User: The target is an adhesin domain-containing protein from Bacillota.

Target sequence: MESAQPEETVDGLKITAEGVPVEVRFASDGQYRCEYDKNEYAVTTTTNGSTFEIKVTDSKPETNNEDNVIVYIPDQSYGLITGVSEGSSLILPAINANITVTSNASSVMASLPSDYNKTLNYTGNTSSCSLSMGGVHDFAVNAKISTSSVSVPSSWPAYDMLSTSYDYTSGNGTAKINIDVTSSSFVFSDE

Starting minibinder: RKLLKKDEQYIYNPDKGLYIYFYFYEFEDDDGDLYKGQELEIYDEDGDELLFSSYASKKIKKR

Here is the predicted structure of the unmutated complex.
Amino acid sequence: MESAQPEETVDGLKITAEGVPVEVRFASDGQYRCEYDKNEYAVTTTTNGSTFEIKVTDSKPETNNEDNVIVYIPDQSYGLITGVSEGSSLILPAINANITVTSNASSVMASLPSDYNKTLNYTGNTSSCSLSMGGVHDFAVNAKISTSSVSVPSSWPAYDMLSTSYDYTSGNGTAKINIDVTSSSFVFSDE
Amino acid sequence: RKLLKKDEQYIYNPDKGLYIYFYFYEFEDDDGDLYKGQELEIYDEDGDELLFSSYASKKIKKR
């Protein structure tokens, strides 16, 4: 377990996974911590303005390692959480923040809390992503789709597999969910 | 582990010459905890050689 704290108060996070399976969890002790095998992985942190940046990379790619890196973050309000996953996997917890995820050759799992009222932007290339809507009923989904599969819950209007877009507004469209996928699969679930 | 549901799909990307397979599944561990899993597999242009794979799973609710 390694610990590094931001040099200043932050309201933004950037988490980068490069060649490493990363799971983000809330820390009950209000600390930033990483659980990882330091013989296998490297973790660097930087405070850039009000953003705490955490980068996880594979330091010994020839070594077989089964363990995920677990990044613990305080359970607090965040303005923006940025996730970058390249040749990796990234699991995000349910958090009511603006979220931006860029995914290349990666598997991403994300969840929304039931009171989500922010904006989530996902850009995927050659990637797999699932998003649990967490019982959110007041949202607008806008998807740009190129050579990709998008699956929506049966309670939503059906996605036409020949379309390059999908748009659906529920309630007042308060939460914004914007998806841009290429050679990818994206799955929305009601849970 | 008990597999409860499995869905699969593939895409051919002619610009990159790649076959891309997507798997989504639900399973139950020995304690009755439920999980959702997803997997990505990338194959070469002939569809014969696995070039890369990525896997993620997350615990969901108990039944």
């Amino acid at each position: 377990m390694e610990s590094a704290q931001p040099e200043e108060t932050v309201d933004g996070l950037k988490i980068t996974a490069e060649g490493v399976p990363v799971e983000v969890r809330f820390a009950s002790d209000g600390q930033y911590r990483c659980e990882y095998d330091k013989n296998e992985y490297a973790v660097t942190t930087t405070t850039n303005g009000s953003t705490f940046e955490i980068k996880v990379t594979d330091s010994k790619p020839e070594t077989n390692n089964e363990d995920n890196v677990i990044v613990y973050i305080p359970d607090q309000s965040y303005g923006l959480i940025t996730g970058v996953s390249e040749g990796s996997s990234l699991i995000l917890p349910a958090i009511n923040a603006n979220i931006t995820v860029t995914s290349n050759a990666s598997s991403v799992m994300a969840s929304l809390p039931s009171d989500y009222n922010k904006t989530l932007n996902y850009t995927g290339n050659t990637s797999s992503c699932s998003l649990s809507m967490g019982g959110v009923h007041d949202f607008a989904v806008n998807a740009k789709i190129s050579t990709s599969s998008v699956s929506v819950p049966s309670s939503w209007p059906a996605y036409d597999m020949l379309s390059t877009s999908y748009d659906y507004t529920s309630g007042n469209g308060t939460a914004k969910i914007n998806i841009d996928v290429t050679s990818s699969s994206f799955v929305f679930s009601d849970e | 582990r008990k597999l409860l549901k499995k869905d699969e799909q593939y895409i051919y990307n002619p610009d990159k010459g790649l076959y891309i397979y997507f798997y989504f599944y639900e399973f139950e561990d020995d304690d009755g905890d439920l999980y959702k899993g997803q997997e990505l597999e990338i194959y070469d242009e002939d569809g014969d050689e696995l070039l890369f794979s990525s896997y993620a799973s997350k615990k969901i609710k108990k039944r």

All structures and binding effects here are computed predictions, not measurements.

The first trial is p.Asn13His, in the binder's first strand, where Asn13 hydrogen-bonds to and rests against target Ser183. Is it predicted to strengthen or weaken binding?

Reply: Neither; predicted binding stays about the same, so the starting design remains the best design so far. His13 makes the same contacts with Ser183, suggesting that either polar side chain can serve this hydroxyl.

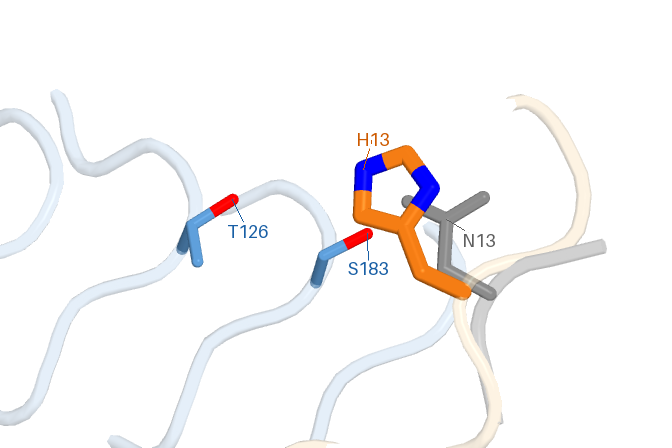
Binder p.Asn13His beside target Thr126 and Ser183, with the old side chain gray, the new one orange and target residues blue. Dashes in these pictures mark polar contacts in a single prediction; the text follows the consensus of the predictions, so the two can differ.

User: Binder Ile11 touches target Thr147 and Ser148, while Phe24, in the second strand, lies against target Ser185 and Val187. True or false: p.Ile11Thr with p.Phe24Arg would boost affinity.

Reply: False; predicted affinity stays level, and neither is kept. Thr11 hydrogen-bonds to the target's Thr147 backbone. Arg24 still reaches Val187 and bonds to target Ser128, Ser130 and Ser185. Binder Ser54 loses its bonds to target Ser107, so gains and losses may cancel.

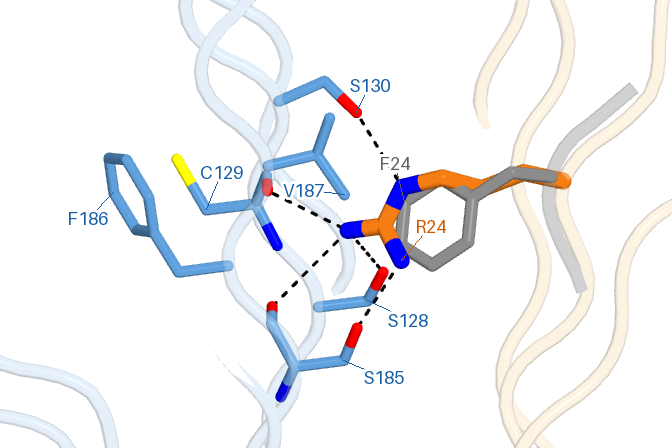
Binder p.Phe24Arg near target Ser128, Ser130, Ser185 and Val187.

User: In the third strand, binder Ile42 touches target Thr126. In the fourth, Lys58 touches target Met109 and hydrogen-bonds to Ser111 and the Leu92 backbone. Does p.Ile42Ala with p.Lys58His bind more tightly than the best design so far?

Reply: No, about as tightly in the prediction, and the pair is dropped. Ala42 has no lasting contact, but binder Phe52 now meets Thr126. His58 trades hydrogen bonds for contact with target Ile91 alongside Met109, which may compensate.

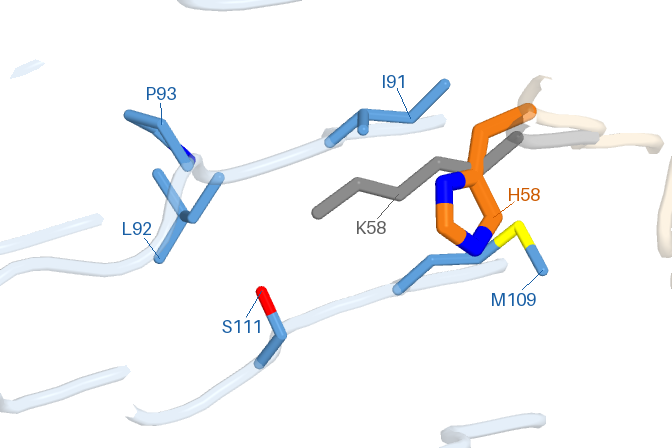
Binder p.Lys58His near target Ile91, Leu92, Met109 and Ser111.

User: In the binder's third strand, Lys36 hydrogen-bonds to target Ser189, and Glu39 only grazes target Ser107. What happens to binding with p.Lys36Pro and p.Glu39Leu?

Reply: It likely stays put, so neither carries forward. Pro36 settles against target Met109, perhaps offsetting the lost bond with nonpolar contact. Leu39 makes no steady contact.

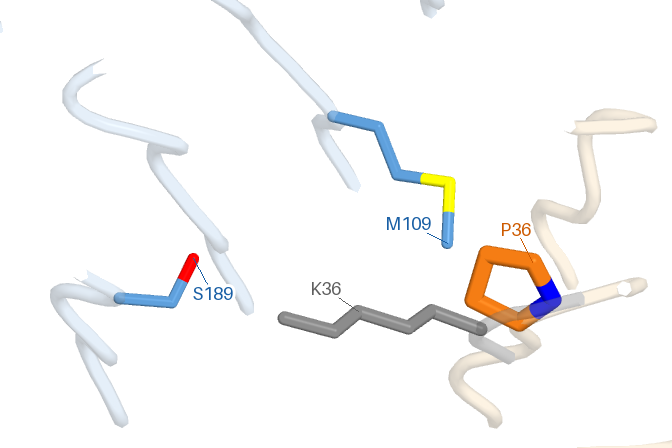
Binder p.Lys36Pro near target Met109 and Ser189.

User: Binder Gln9, in the first strand, hydrogen-bonds to target Ser149. Ser54, in the fourth, touches target Ser106 and bonds to Ser107 and the Ser88 backbone. Should I expect p.Gln9His with p.Ser54Val to leave binding intact, or change it?

Reply: Expect a change for the better; this becomes the best design so far. His9 rests against Ser149 and bonds to both it and target Ser185. Val54 gives up hydrogen bonds but nestles against Ser88, Ser106 and Ser107. Valine suits strands, and both residues may cover these small side chains better, though the trial cannot divide the credit.

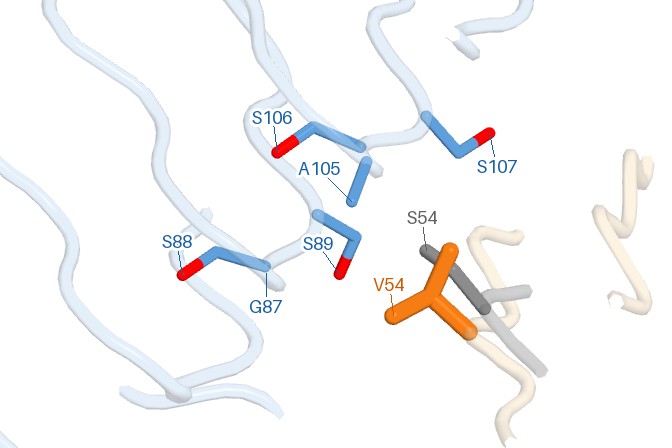
Binder p.Ser54Val near target Ser88, Ser106 and Ser107.

User: Binder His9 now engages target Ser149 and Ser185, and Phe24 covers target Ser128, Ser185 and Val187. Is p.His9Lys with p.Phe24Ser predicted to strengthen or weaken binding?

Reply: It is predicted to weaken it, and both are discarded. Lys9 holds Ser149 but loses Ser185, while Ser24 has no steady contact, probably being too short. Either loss could be responsible.

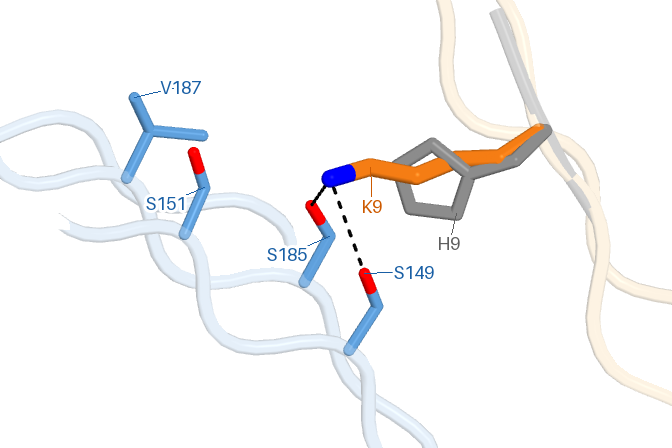
Binder p.His9Lys near target Ser149, Ser185 and Val187.

User: Binder His9 again has its bonds to target Ser149 and Ser185. Ser57, in the fourth strand, just brushes target Asn68, Ile91 and Met109. True or false: p.His9Phe with p.Ser57His would boost affinity.

Reply: False; computed affinity holds level, and the pair is set aside. Phe9 lies against both serines without hydrogen bonds, hinting that a flat ring is enough. His57 remains peripheral.

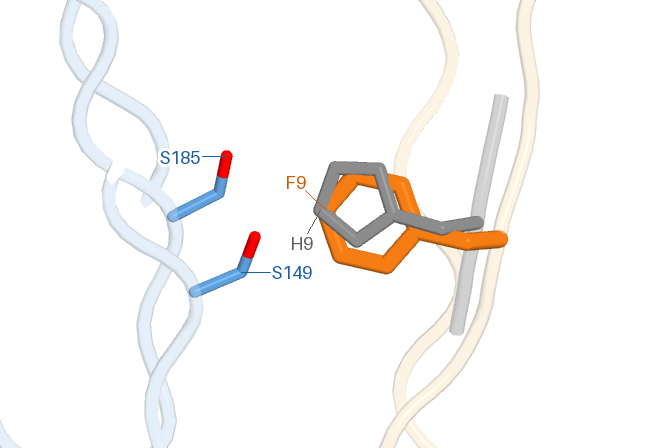
Binder p.His9Phe beside target Ser149 and Ser185.

User: Binder Phe22, in the second strand, covers target Ser127, Ser128, Ser184 and Ser185. Phe52, in the fourth, touches target Gly87 and Ala105. Does p.Phe22Ala with p.Phe52Lys bind more tightly?

Reply: Yes, it is predicted to, making this the best design so far. Ala22 scarcely reaches the target, while Lys52 lies against Gly87 and hydrogen-bonds to its backbone. Binder Ile11 gains target Ser149 and Ser183 but loses Ser148. Removing bulk may let the surfaces settle together, or the new bond may help; neither substitution appears alone.

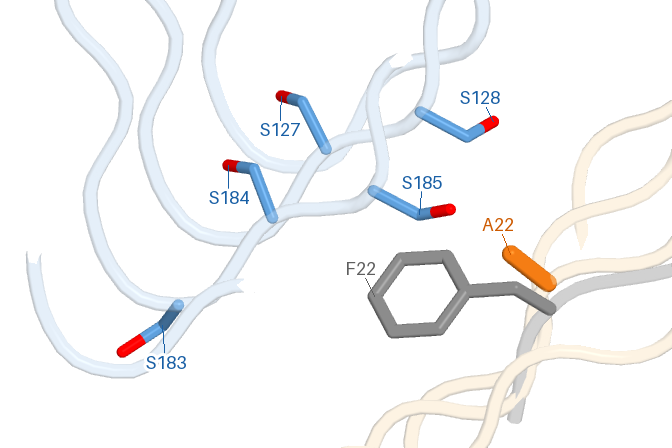
Binder p.Phe22Ala near target Ser127, Ser128, Ser184 and Ser185.

User: Binder Tyr12, in the first strand, grazes target Thr147. Phe24 now spans target Ser128, Cys129, Ser130, Ser185 and Val187. What happens with p.Tyr12Phe and p.Phe24Asn?

Reply: Binding likely goes down, so neither stays. Phe12 is as marginal as the tyrosine, and Asn24 only skims the patch. Lost coverage at position 24 is the probable cause, despite new contacts from binder His9 to target Val150 and Ser151.

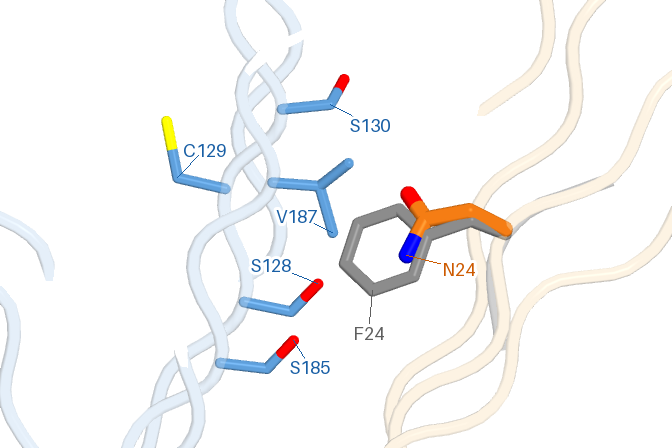
Binder p.Phe24Asn near target Ser128, Cys129, Ser130, Ser185 and Val187.

User: Binder Phe24 still covers that patch, and Asn13 bonds to target Ser183. Should I expect p.Asn13Arg with p.Phe24Asp to leave binding intact, or change it?

Reply: Expect a large change for the worse; both are dropped. Arg13 hydrogen-bonds to target Asn125, Thr126 and Ser183, but binder Lys16 loses Asn125. Asp24 hardly reaches the target, and binder Glu26 ends up near the like-charged target Glu191. An uncovered patch and repulsion plausibly contribute, though Arg13 may share the blame.

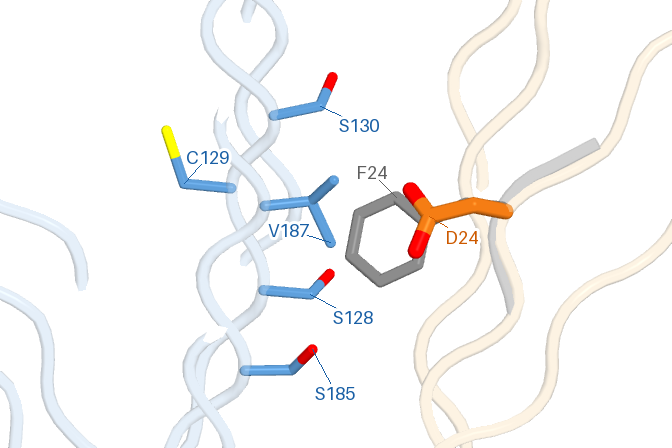
Binder p.Phe24Asp near target Ser128, Ser130, Ser185 and Val187.

User: In the third strand, binder Glu39 brushes target Ser128, and Leu40 sits against target Ala105, Ser106 and Ser127. Is p.Glu39Leu with p.Leu40Asn predicted to strengthen or weaken binding?

Reply: It is predicted to weaken it sharply, and the pair is discarded. The binder can no longer be placed reliably, so its contacts are unknown. Because p.Glu39Leu was tolerated in an earlier pairing, losing the nonpolar Leu40 is the likelier cause.

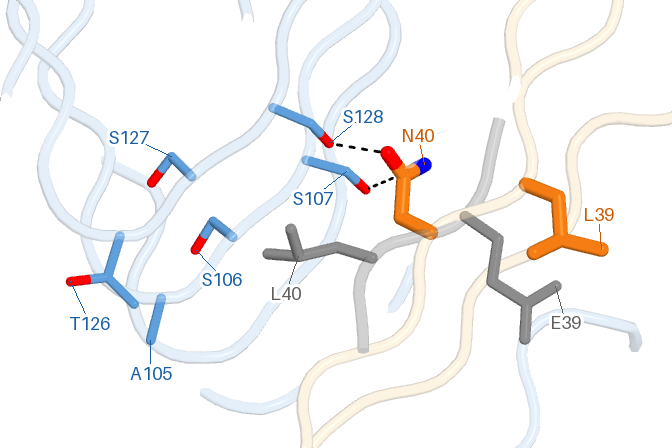
Binder p.Leu40Asn and p.Glu39Leu near target Ala105, Ser106, Ser127 and Ser128.

User: Binder Lys52 touches target Gly87 and bonds to its backbone. True or false: p.Lys52Arg would boost affinity.

Reply: False; predicted affinity is about unchanged, and Lys52 stays. Arg52 repeats those contacts, so either long hydrogen-bond donor seems to suit this target loop.

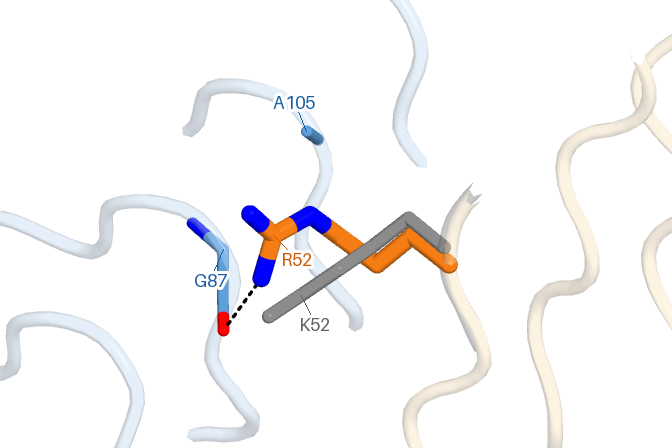
Binder p.Lys52Arg near target Gly87 and Ala105.

User: Binder Lys16, in a loop, hydrogen-bonds to target Asn125, and Leu40 rests on target Ala105, Ser106 and Ser127. Does p.Lys16Asn with p.Leu40Arg bind more tightly?

Reply: No, far less tightly by prediction, and neither is kept. Again no dependable bound arrangement emerges. A charged side chain may fit poorly where leucine sat, although the Lys16 substitution could also matter.

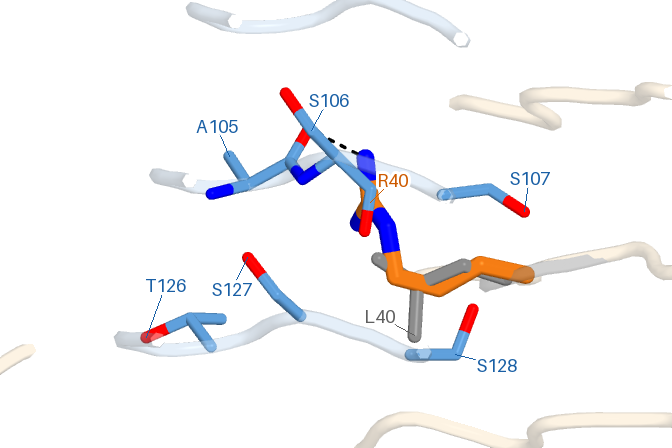
Binder p.Leu40Arg near target Ala105, Ser106 and Ser127.

User: Binder Asn13 still touches and hydrogen-bonds to target Ser183. What happens with p.Asn13Asp?

Reply: Binding likely goes up, giving a new best design so far. Asp13 keeps those contacts and also meets target Thr147. Binder His9 gains target Val187 while losing its bond to Ser185. A compact carboxylate may accept the Ser183 hydrogen bond better than asparagine or histidine does.

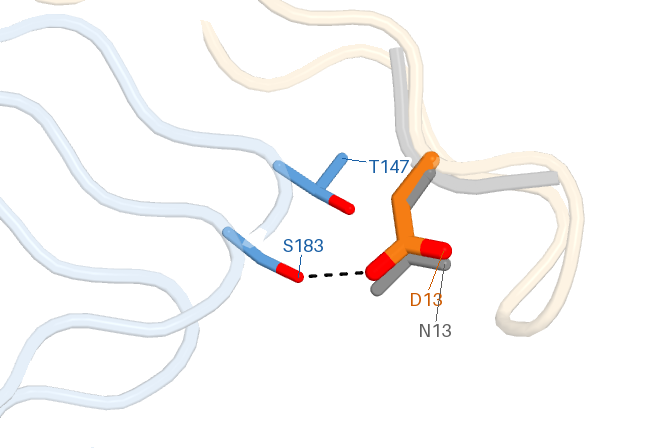
Binder p.Asn13Asp beside target Thr147 and Ser183.

User: Binder His9 now bonds to target Ser149 and lies against Ser149, Ser185 and Val187. Should I expect p.His9Gln to leave binding intact, or change it?

Reply: Expect a change for the worse, so His9 stays. Gln9 bonds to both serines but loses Val187. Together with the tolerated phenylalanine, this suggests that a ring matters more here than extra hydrogen bonding.

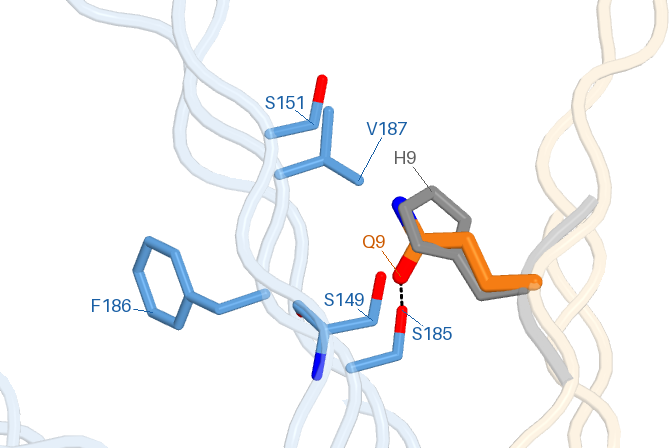
Binder p.His9Gln near target Ser149, Ser185 and Val187.

User: Which design is best overall, and what does this target want?

Reply: The best carries p.Gln9His, p.Asn13Asp, p.Phe22Ala, p.Phe52Lys and p.Ser54Val. It is predicted to bind far better than the starting design, with a confidently modelled interface.

Final sequence: RKLLKKDEHYIYDPDKGLYIYAYFYEFEDDDGDLYKGQELEIYDEDGDELLKSVYASKKIKKR

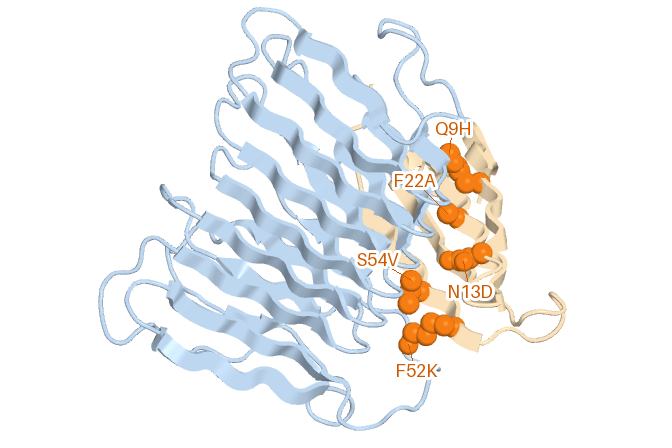
The final complex, with the target pale blue, the binder pale orange and side chains that differ from the start as orange spheres.

The predictions favor binder strands that cover the target's serine-rich face closely. Leu40, against target Ala105, Ser106 and Ser127, and Phe24, across target Ser128 to Ser130, Ser185 and Val187, appear central, though both were only changed in pairs. Position 9 favors a ring, and position 13 aspartate beside target Ser183. Valine at 54 and alanine at 22 came in favorable pairs, and lysine or arginine at 52 suits the target's Gly87 backbone.

Binder Ile11 adds contact around target Thr147 and Ser183. Gln38 hydrogen-bonds to target Ser107, Val108 and Ser130, and the Tyr55 backbone to target Ser89, though neither was varied.

The predictions argue against polar or charged residues at 40, glutamine at 9, and short polar or acidic residues at 24, where the longer arginine was tolerated. On this face, they do not favor giving up close coverage merely to add hydrogen bonds.